# Mutating a minibinder against a YokE-like PH domain

The target is a YokE-like PH domain-containing protein from Bacillaceae.

Target sequence: MKAIYSQPYLIVNREIINNEQIYLQSEKYIFLFVDQIITSKDKFNIEEVLDLSYKLLSTNYCLLYLHTNQGIFTYKVESPPDKFIEEFVKLKRTY

Starting binder: SRDRELDEIRRELRALRRALSDAPDNEFLLRLLELITRFERYAIRKGDERAMARLIRLFKMVVQADSAEDYRRALDRMERILDDVEREAQ

In silico complex, binder last:
């Protein structure tokens, strides 16, 4: 099955290298399918995701919020995820 | 009511109300969003779908807030939701 859309997001991992704490960022993806949303951390049936919202905090720092029946899941994205939200809204309207 | 989680949510709401300035910053915003998230988790545990729907709408209102007055309205609305939930829990 192919994703309708793929939204890049960032994971920040804390590592200890040579007795020094380092923060490493890696790019992962939020995949939108007809029946589910899959991320590297979580999987949701599409009906579990009730709404999406975001807040742009600075030029390259935006938080995407997935409002689900299990709570809110937050993803750091580099820019407003307008296309991802647009595709999600279209999908919810067509079922 | 002797619901400890609701008491803690109300205590943090009061703290946020005291901390609200004329020019709230991102730290204030994120602290308020975290409190709403905490309240949503409580509503989920209780199966309170109406409270959950109201809290999602509140969350979206807060992410669009531009002024101290917007935040004051949000805090007032959160208190109303909290009051209703406490009343129903008794």
């Amino acid at each position: 099955m192919k994703a309708i859309y793929s939204q890049p997001y960032l994971i920040v991992n804390r590592e200890i290298i040579n007795n020094e704490q380092i923060y490493l960022q890696s790019e992962k993806y939020i995949f939108l399918f007809v029946d589910q949303i899959i991320t590297s951390k979580d999987k949701f049936n599409i009906e579990e995701v009730l709404d999406l919202s975001y807040k742009l905090l600075s030029t390259n720092y935006c938080l995407l919020y997935l409002h689900t029946n299990q709570g809110i899941f937050t993803y750091k994205v580099e820019s407003p995820p307008d296309k991802f939200i647009e595709e999600f809204v279209k999908l919810k309207r067509t079922y | 009511s002797r619901d400890r989680e609701l008491d803690e949510i109300r205590r943090e709401l009061r703290a946020l109300r005291r901390a609200l300035s004329d020019a709230p910053d991102n730290e204030f915003l994120l602290r308020l969003l975290e409190l709403i998230t905490r309240f949503e988790r409580y509503a989920i545990r209780k199966g309170d779908e109406r409270a959950m729907a109201r809290l999602i709408r509140l969350f979206k209102m807060v992410v669009q807030a531009d002024s101290a007055e917007d935040y004051r309205r949000a805090l007032d609305r959160m208190e109303r939701i909290l009051d209703d939930v406490e009343r129903e829990a008794q």

Every structure and binding outcome described here is a computational prediction rather than a measurement.

## The surfaces around target I72 and L57

Candidate 1 mutates the starting binder: E to Y at position 40, F to R at position 59 and Q to E at position 90. Binder E40 touches target I72, F59 lies against target Y65, H67 and I72, and Q90 has no stable partner. What happens?

Prediction: These mutations are expected to hurt greatly, and no reliable binding arrangement emerges. Putting a charge in place of a well-packed ring is a plausible cause, though it is not tested separately.

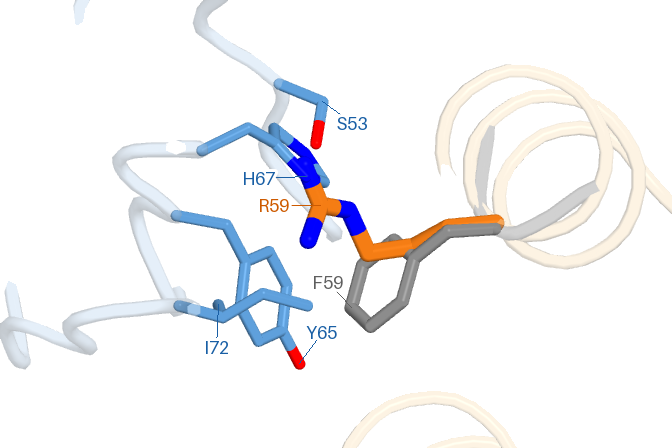
F to R at position 59, overlaid on the earlier pose, with the old side chain gray, the new one orange and target S53, Y65, H67 and I72 blue. Dashes in these pictures mark polar contacts in a single prediction; some don't hold up in repeat predictions, and the text doesn't count them.

Candidate 2 changes N to R at position 26, which rests on target L57. How does arginine fare?

Prediction: It is expected to hurt badly, leaving the binder's placement uncertain. A long, charged side chain may suit this leucine poorly.

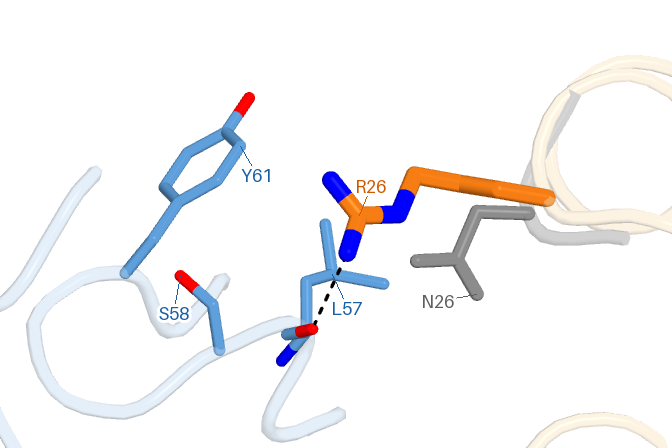
N to R at position 26, beside target L57, S58 and Y61.

Candidate 3 combines N to D at position 26, K to R at position 60 and V to A at position 63. Binder N26 touches target L57, K60 forms a salt bridge with target D51, and V63 meets target K55 through packing and a backbone hydrogen bond. What follows?

Prediction: The combination is expected to hurt severely, with no dependable pose. Charge beside leucine, altered salt-bridge geometry or reduced packing could each contribute.

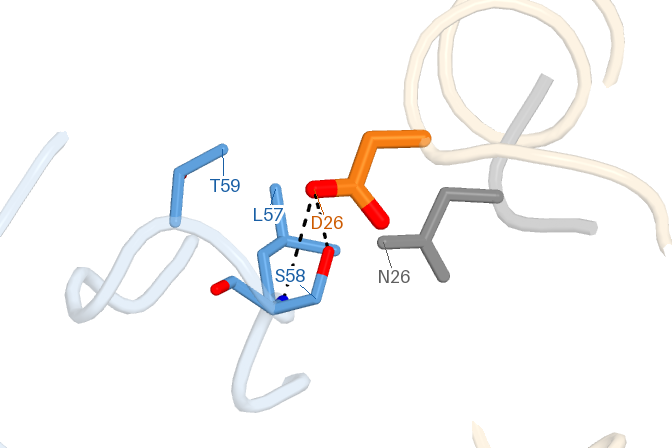
N to D at position 26, near target L57, S58 and T59.

Candidate 4 makes E to S at position 40, against target I72, and R to G at position 80, which has no lasting target contact. What is their effect?

Prediction: Together they are expected to hurt greatly, and the complex is unresolved. Glycine might destabilize the binder's fourth helix, but the two effects cannot be separated.

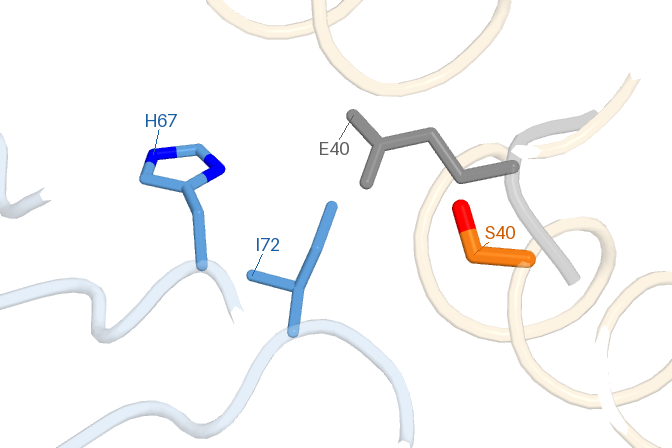
E to S at position 40, with target H67 and I72.

Candidate 5 changes only E to D at position 40. What does a shorter acid do beside target I72?

Prediction: Aspartate is expected to hurt sharply, giving no trustworthy pose. It favors helices less than glutamate and holds its charge nearer the backbone, either of which may matter.

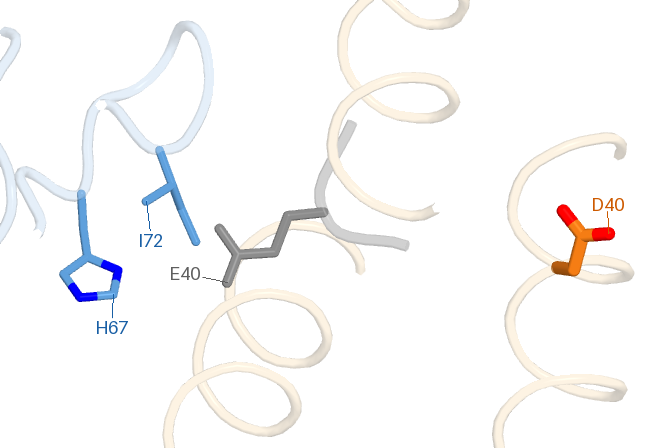
E to D at position 40, overlaid on the earlier pose beside target H67 and I72.

Candidate 6 makes L to I at position 30, another neighbor of target L57. How do the isomers compare?

Prediction: The swap is expected to hurt badly, and the binder finds no convincing placement. Both residues are hydrophobic, so shape probably matters here.

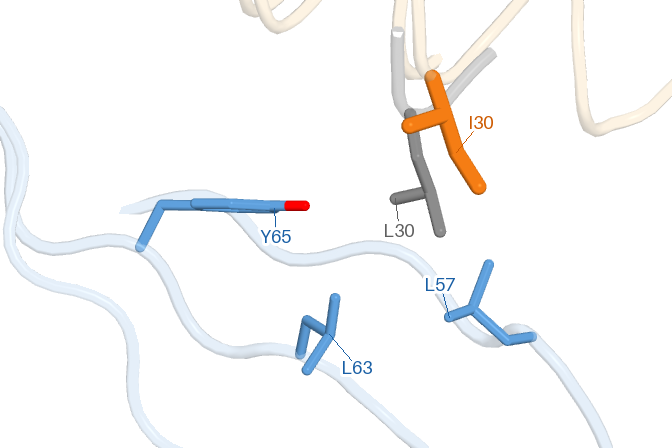
L to I at position 30, facing target L57, L63 and Y65.

Candidate 7 tries E to W at position 40. How does a large ring fare where glutamate meets target I72?

Prediction: Tryptophan is expected to hurt. It spreads over target Q70, G71 and I72, and the binder shifts. Binder N26 and E27 gain hydrogen bonds to target Y61, while binder L29, L30 and I56 lose target K55, L57 and L50, respectively. Accommodating the ring seems to cost more than it returns.

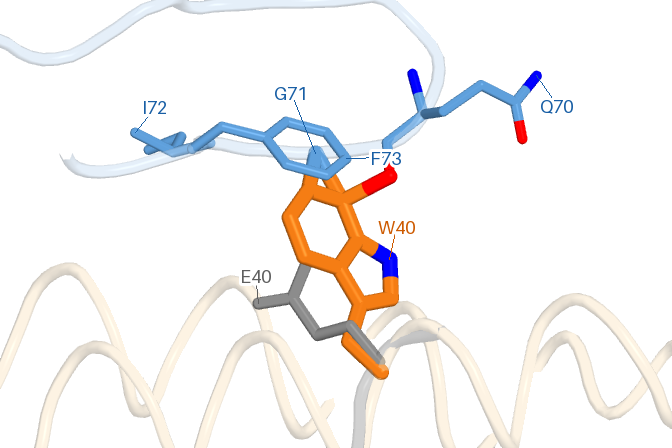
E to W at position 40 near target Q70, G71, I72 and F73, with the old binder overlaid on the new pose.

## The target's N69–G71 loop and K55 strand

Candidate 8 changes M to I at position 52, which only grazes target T68. What results?

Prediction: This mutation is expected to hurt greatly, with no reliable complex. The faint original contact does not explain why.

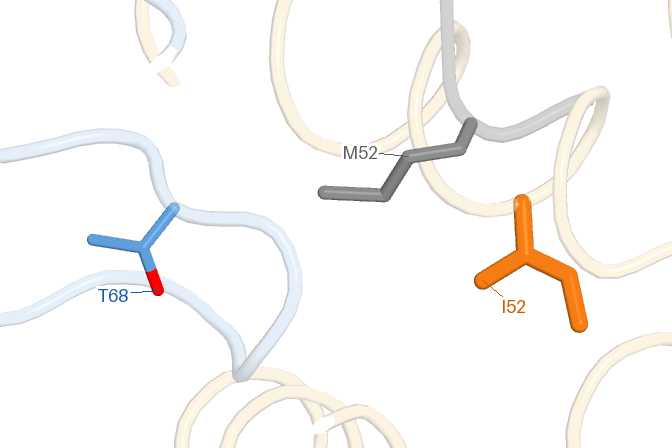
M to I at position 52, overlaid on the earlier pose near target T68.

Candidate 9 pairs F to Y at position 59 with A to D at position 65. Binder F59 sits against target Y65, H67 and I72, while binder A65 brushes target K55. What does the added polarity do?

Prediction: The pair is expected to hurt severely, leaving the pose undetermined. Burying a hydroxyl may be costly, although the aspartate could also be responsible.

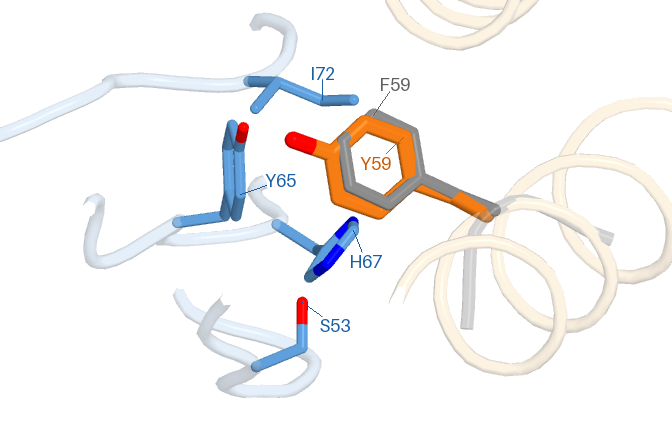
F to Y at position 59, overlaid on the earlier pose with target S53, Y65, H67 and I72.

Candidate 10 makes L to A at position 35, I to M at position 44 and V to I at position 63. Binder L35 has no regular target partner, I44 touches target N69 and Q70, and V63 holds target K55. How does it fare?

Prediction: The set is expected to hurt. All three positions keep their previous contact patterns, which therefore offer no explanation. Alanine might weaken the binder's own packing.

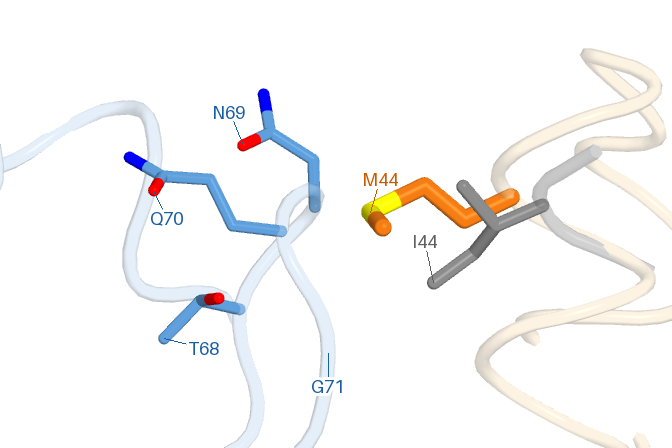
I to M at position 44, beside target T68, N69, Q70 and G71.

Candidate 11 brings L to V at position 30, against target L57, and I to T at position 44, against target N69 and Q70. What do smaller side chains do?

Prediction: They are expected to hurt greatly, and no clear binding mode appears. Either may fall short of its partners.

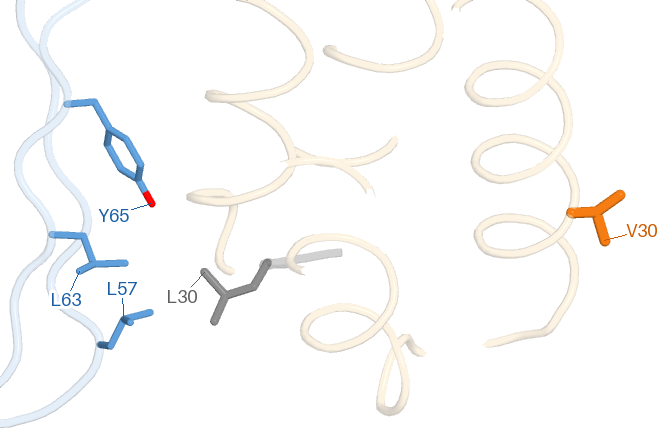
L to V at position 30, overlaid on the earlier pose near target L57, L63 and Y65.

Candidate 12 joins L to D at position 29 with L to I at position 30. These leucines touch target K55 and L57, respectively. What is the outcome?

Prediction: The mutations are expected to hurt badly, with no credible pose to show an aspartate–lysine salt bridge. Given candidate 6, the isoleucine could suffice to explain this.

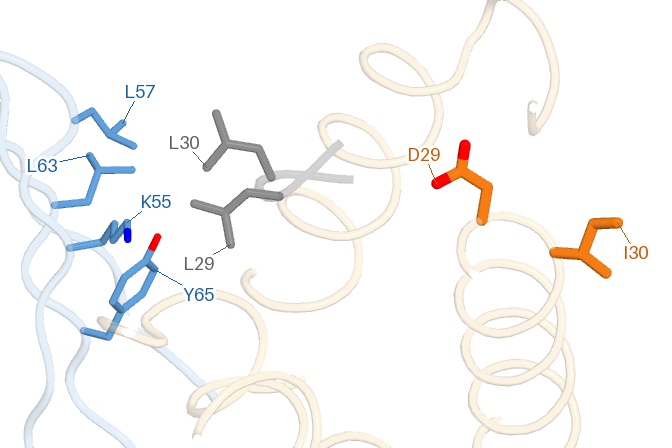
L to D at position 29 and L to I at position 30, overlaid on the earlier pose with target K55, L57, L63 and Y65.

Candidate 13, still built on the starting binder, makes R to I at position 10, E to S at position 40 and V to I at position 63. Binder R10 lacks a consistent target contact, E40 touches target I72, and V63 holds target K55. What happens?

Prediction: This set is expected to help and becomes the current lead. Binder I63 keeps the hold on target K55 and adds packing against target Y54 and Y65. Binder S40 only skims target I72, I10 has no stable partner, and I56 loses target L50. Fuller packing at position 63 may contribute, but I63 and S40 each appear in earlier unfavorable sets, so no mutation earns sole credit.

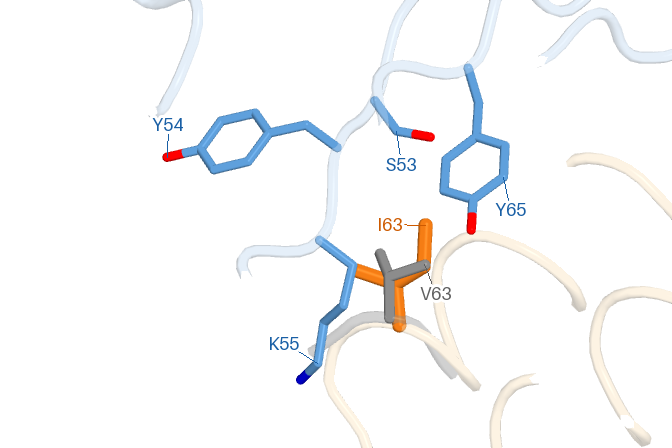
V to I at position 63, with target S53, Y54, K55 and Y65.

Candidate 14 changes I to F at position 44, which touches target Q70 in the current lead. How does a ring fare there?

Prediction: It is expected to hurt greatly. Binder F44 still meets target Q70, S40 gains a hydrogen bond to the target's I72 backbone, and binder R41 and M52 reach target F73 and N69, respectively. However, binder N26 loses a hydrogen bond to the target's L57 backbone, and I63 leaves target Y54. Those losses may outweigh the gains.

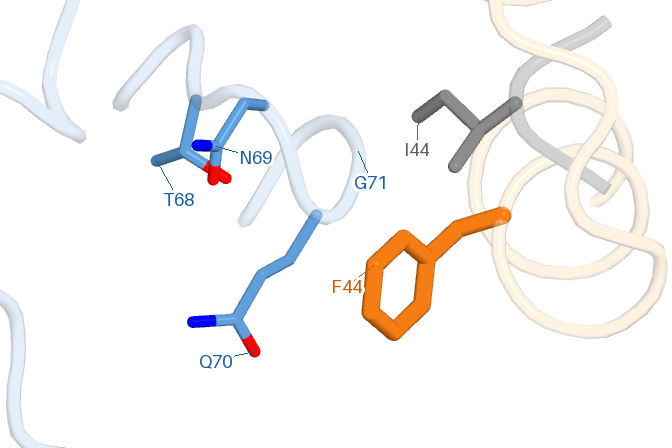
I to F at position 44, near target T68, N69, Q70 and G71.

Candidate 15 combines I to F at position 44 with M to I at position 52. Binder I44 meets target Q70, while M52 lightly brushes target L50, T68 and N69. What does the pair do?

Prediction: Together they are expected to help, and both enter the current lead. Binder F44 rests on target Q70 and I52 on target N69. Binder S40 settles against target G71 and I72, hydrogen bonding to the latter's backbone. Binder N26 and I63 lose their hydrogen bonds to target L57 and K55, and I63 leaves target Y54.

Only I52 distinguishes this from candidate 14, so it makes the difference in this setting, despite its result in candidate 8. The two new side chains may fit the loop jointly.

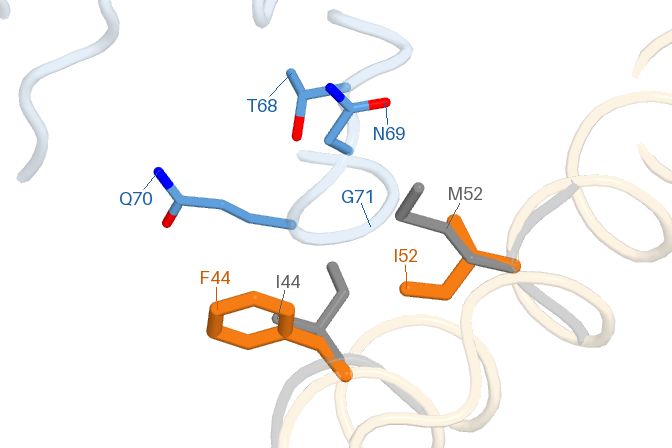
I to F at position 44 and M to I at position 52 near target T68 through G71, with the old binder overlaid on the new pose.

## The periphery and the surface at target L57

Candidate 16 makes A to I at position 19, a first-helix site without a persistent target contact. What is the effect?

Prediction: Binding is expected to stay about the same, probably because isoleucine also fails to engage the target. The mutation is not kept.

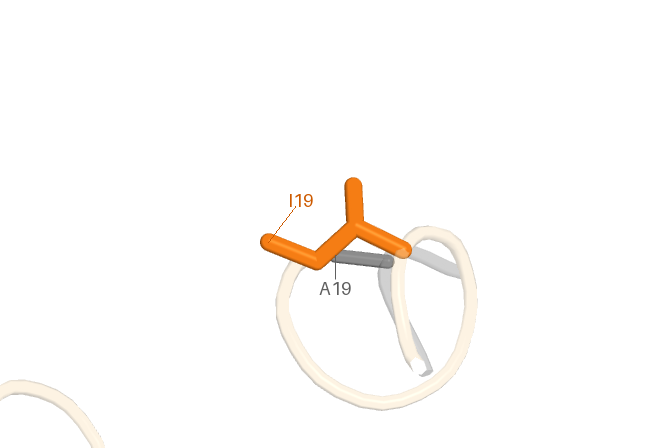
A to I at position 19, with no target residue near enough to draw.

Candidate 17 tries L to W at position 30. What does extra bulk do against target L57?

Prediction: Tryptophan is expected to hurt severely. It still touches target L57, so contacts alone do not explain the result, but this site may need leucine's shape.

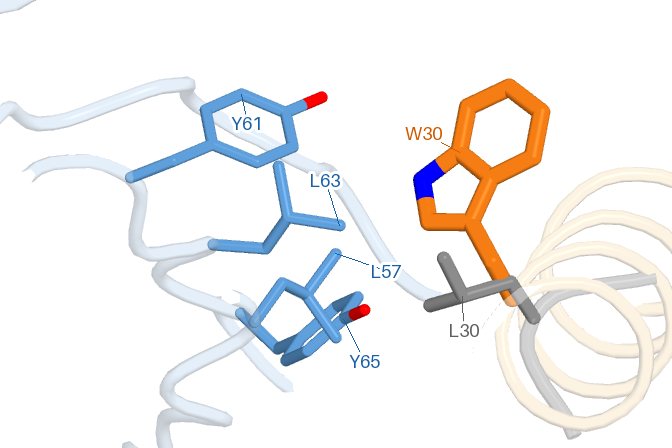
L to W at position 30, among target L57, Y61, L63 and Y65.

Candidate 18 makes L to F at position 30, T to V at position 37 and F to I at position 44. The old residues touch target L57, I72 and Q70, respectively. How does it compare?

Prediction: The trio is expected to hurt greatly. Those contacts persist, with binder F30 adding target L63 and I44 adding target N69. Binder I56 regains target L50 and I63 its backbone hydrogen bond to target K55, but S40 loses its packing and hydrogen bond. That loss, or replacing binder L30, may be responsible.

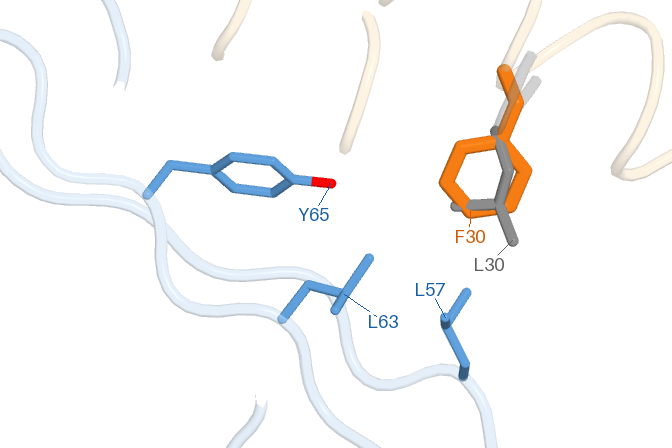
L to F at position 30, beside target L57, L63 and Y65.

## The target backbone at I72

Candidate 19 changes R to H at position 41, which lies against target G71 and F73 in the current lead. What does histidine do?

Prediction: Histidine is expected to help and is kept. It retains both contacts and adds a hydrogen bond to the target's I72 backbone, while binder I63 recovers its backbone hydrogen bond to target K55. The compact polar ring probably suits both packing and hydrogen bonding along this strand.

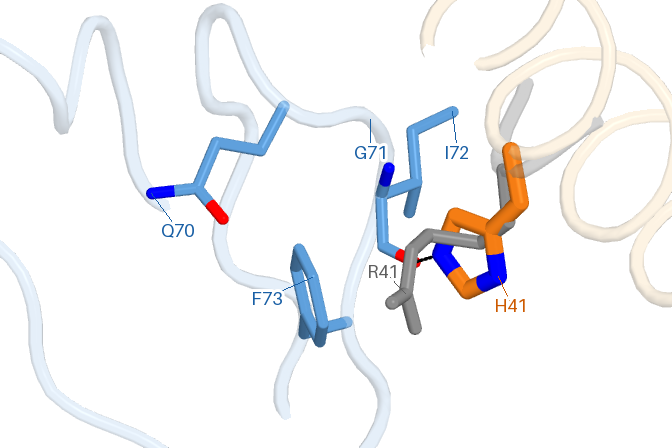
R to H at position 41, with target Q70, G71, I72 and F73.

## The whole interface

Candidate 19 is the best design overall and is predicted to be far better than the start. It carries the new binder residues I10, S40, H41, F44, I52 and I63.

Final binder: SRDRELDEIIRELRALRRALSDAPDNEFLLRLLELITRFSHYAFRKGDERAIARLIRLFKMVIQADSAEDYRRALDRMERILDDVEREAQ

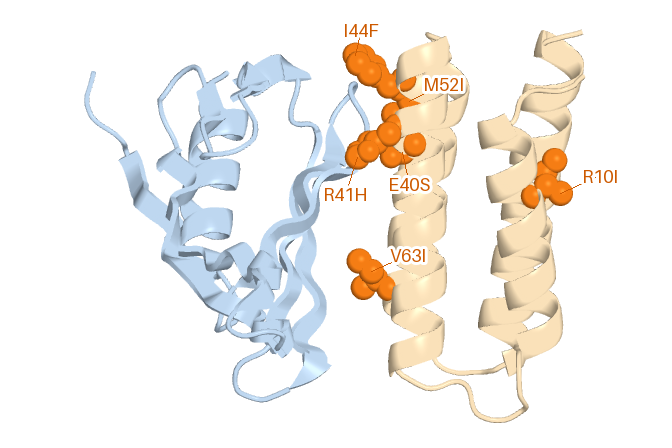
The final complex, with the target pale blue, the binder pale orange and side chains that differ from the start as orange spheres.

The predictions favor two helices laid against the target's strands. Compact polar residues, binder S40 and H41, hydrogen bond to the target's I72 backbone, while hydrophobic F44 and I52 are favored as a pair against target Q70 and N69. Binder F59 covers target Y65, H67 and I72, supported by binder T37 and I56. Binder I63 touches target Y65 and bonds through its backbone to target K55. The retained binder residues N26, L29 and K60 meet target L57, K55 and D51, respectively, the last through a salt bridge.

At binder position 30, the predictions favor leucine against target L57 over every alternative tried. They disfavor arginine at position 26 and aspartate or tryptophan at position 40. More polar replacements for binder F59 also look unfavorable, though that evidence comes only from combined mutations.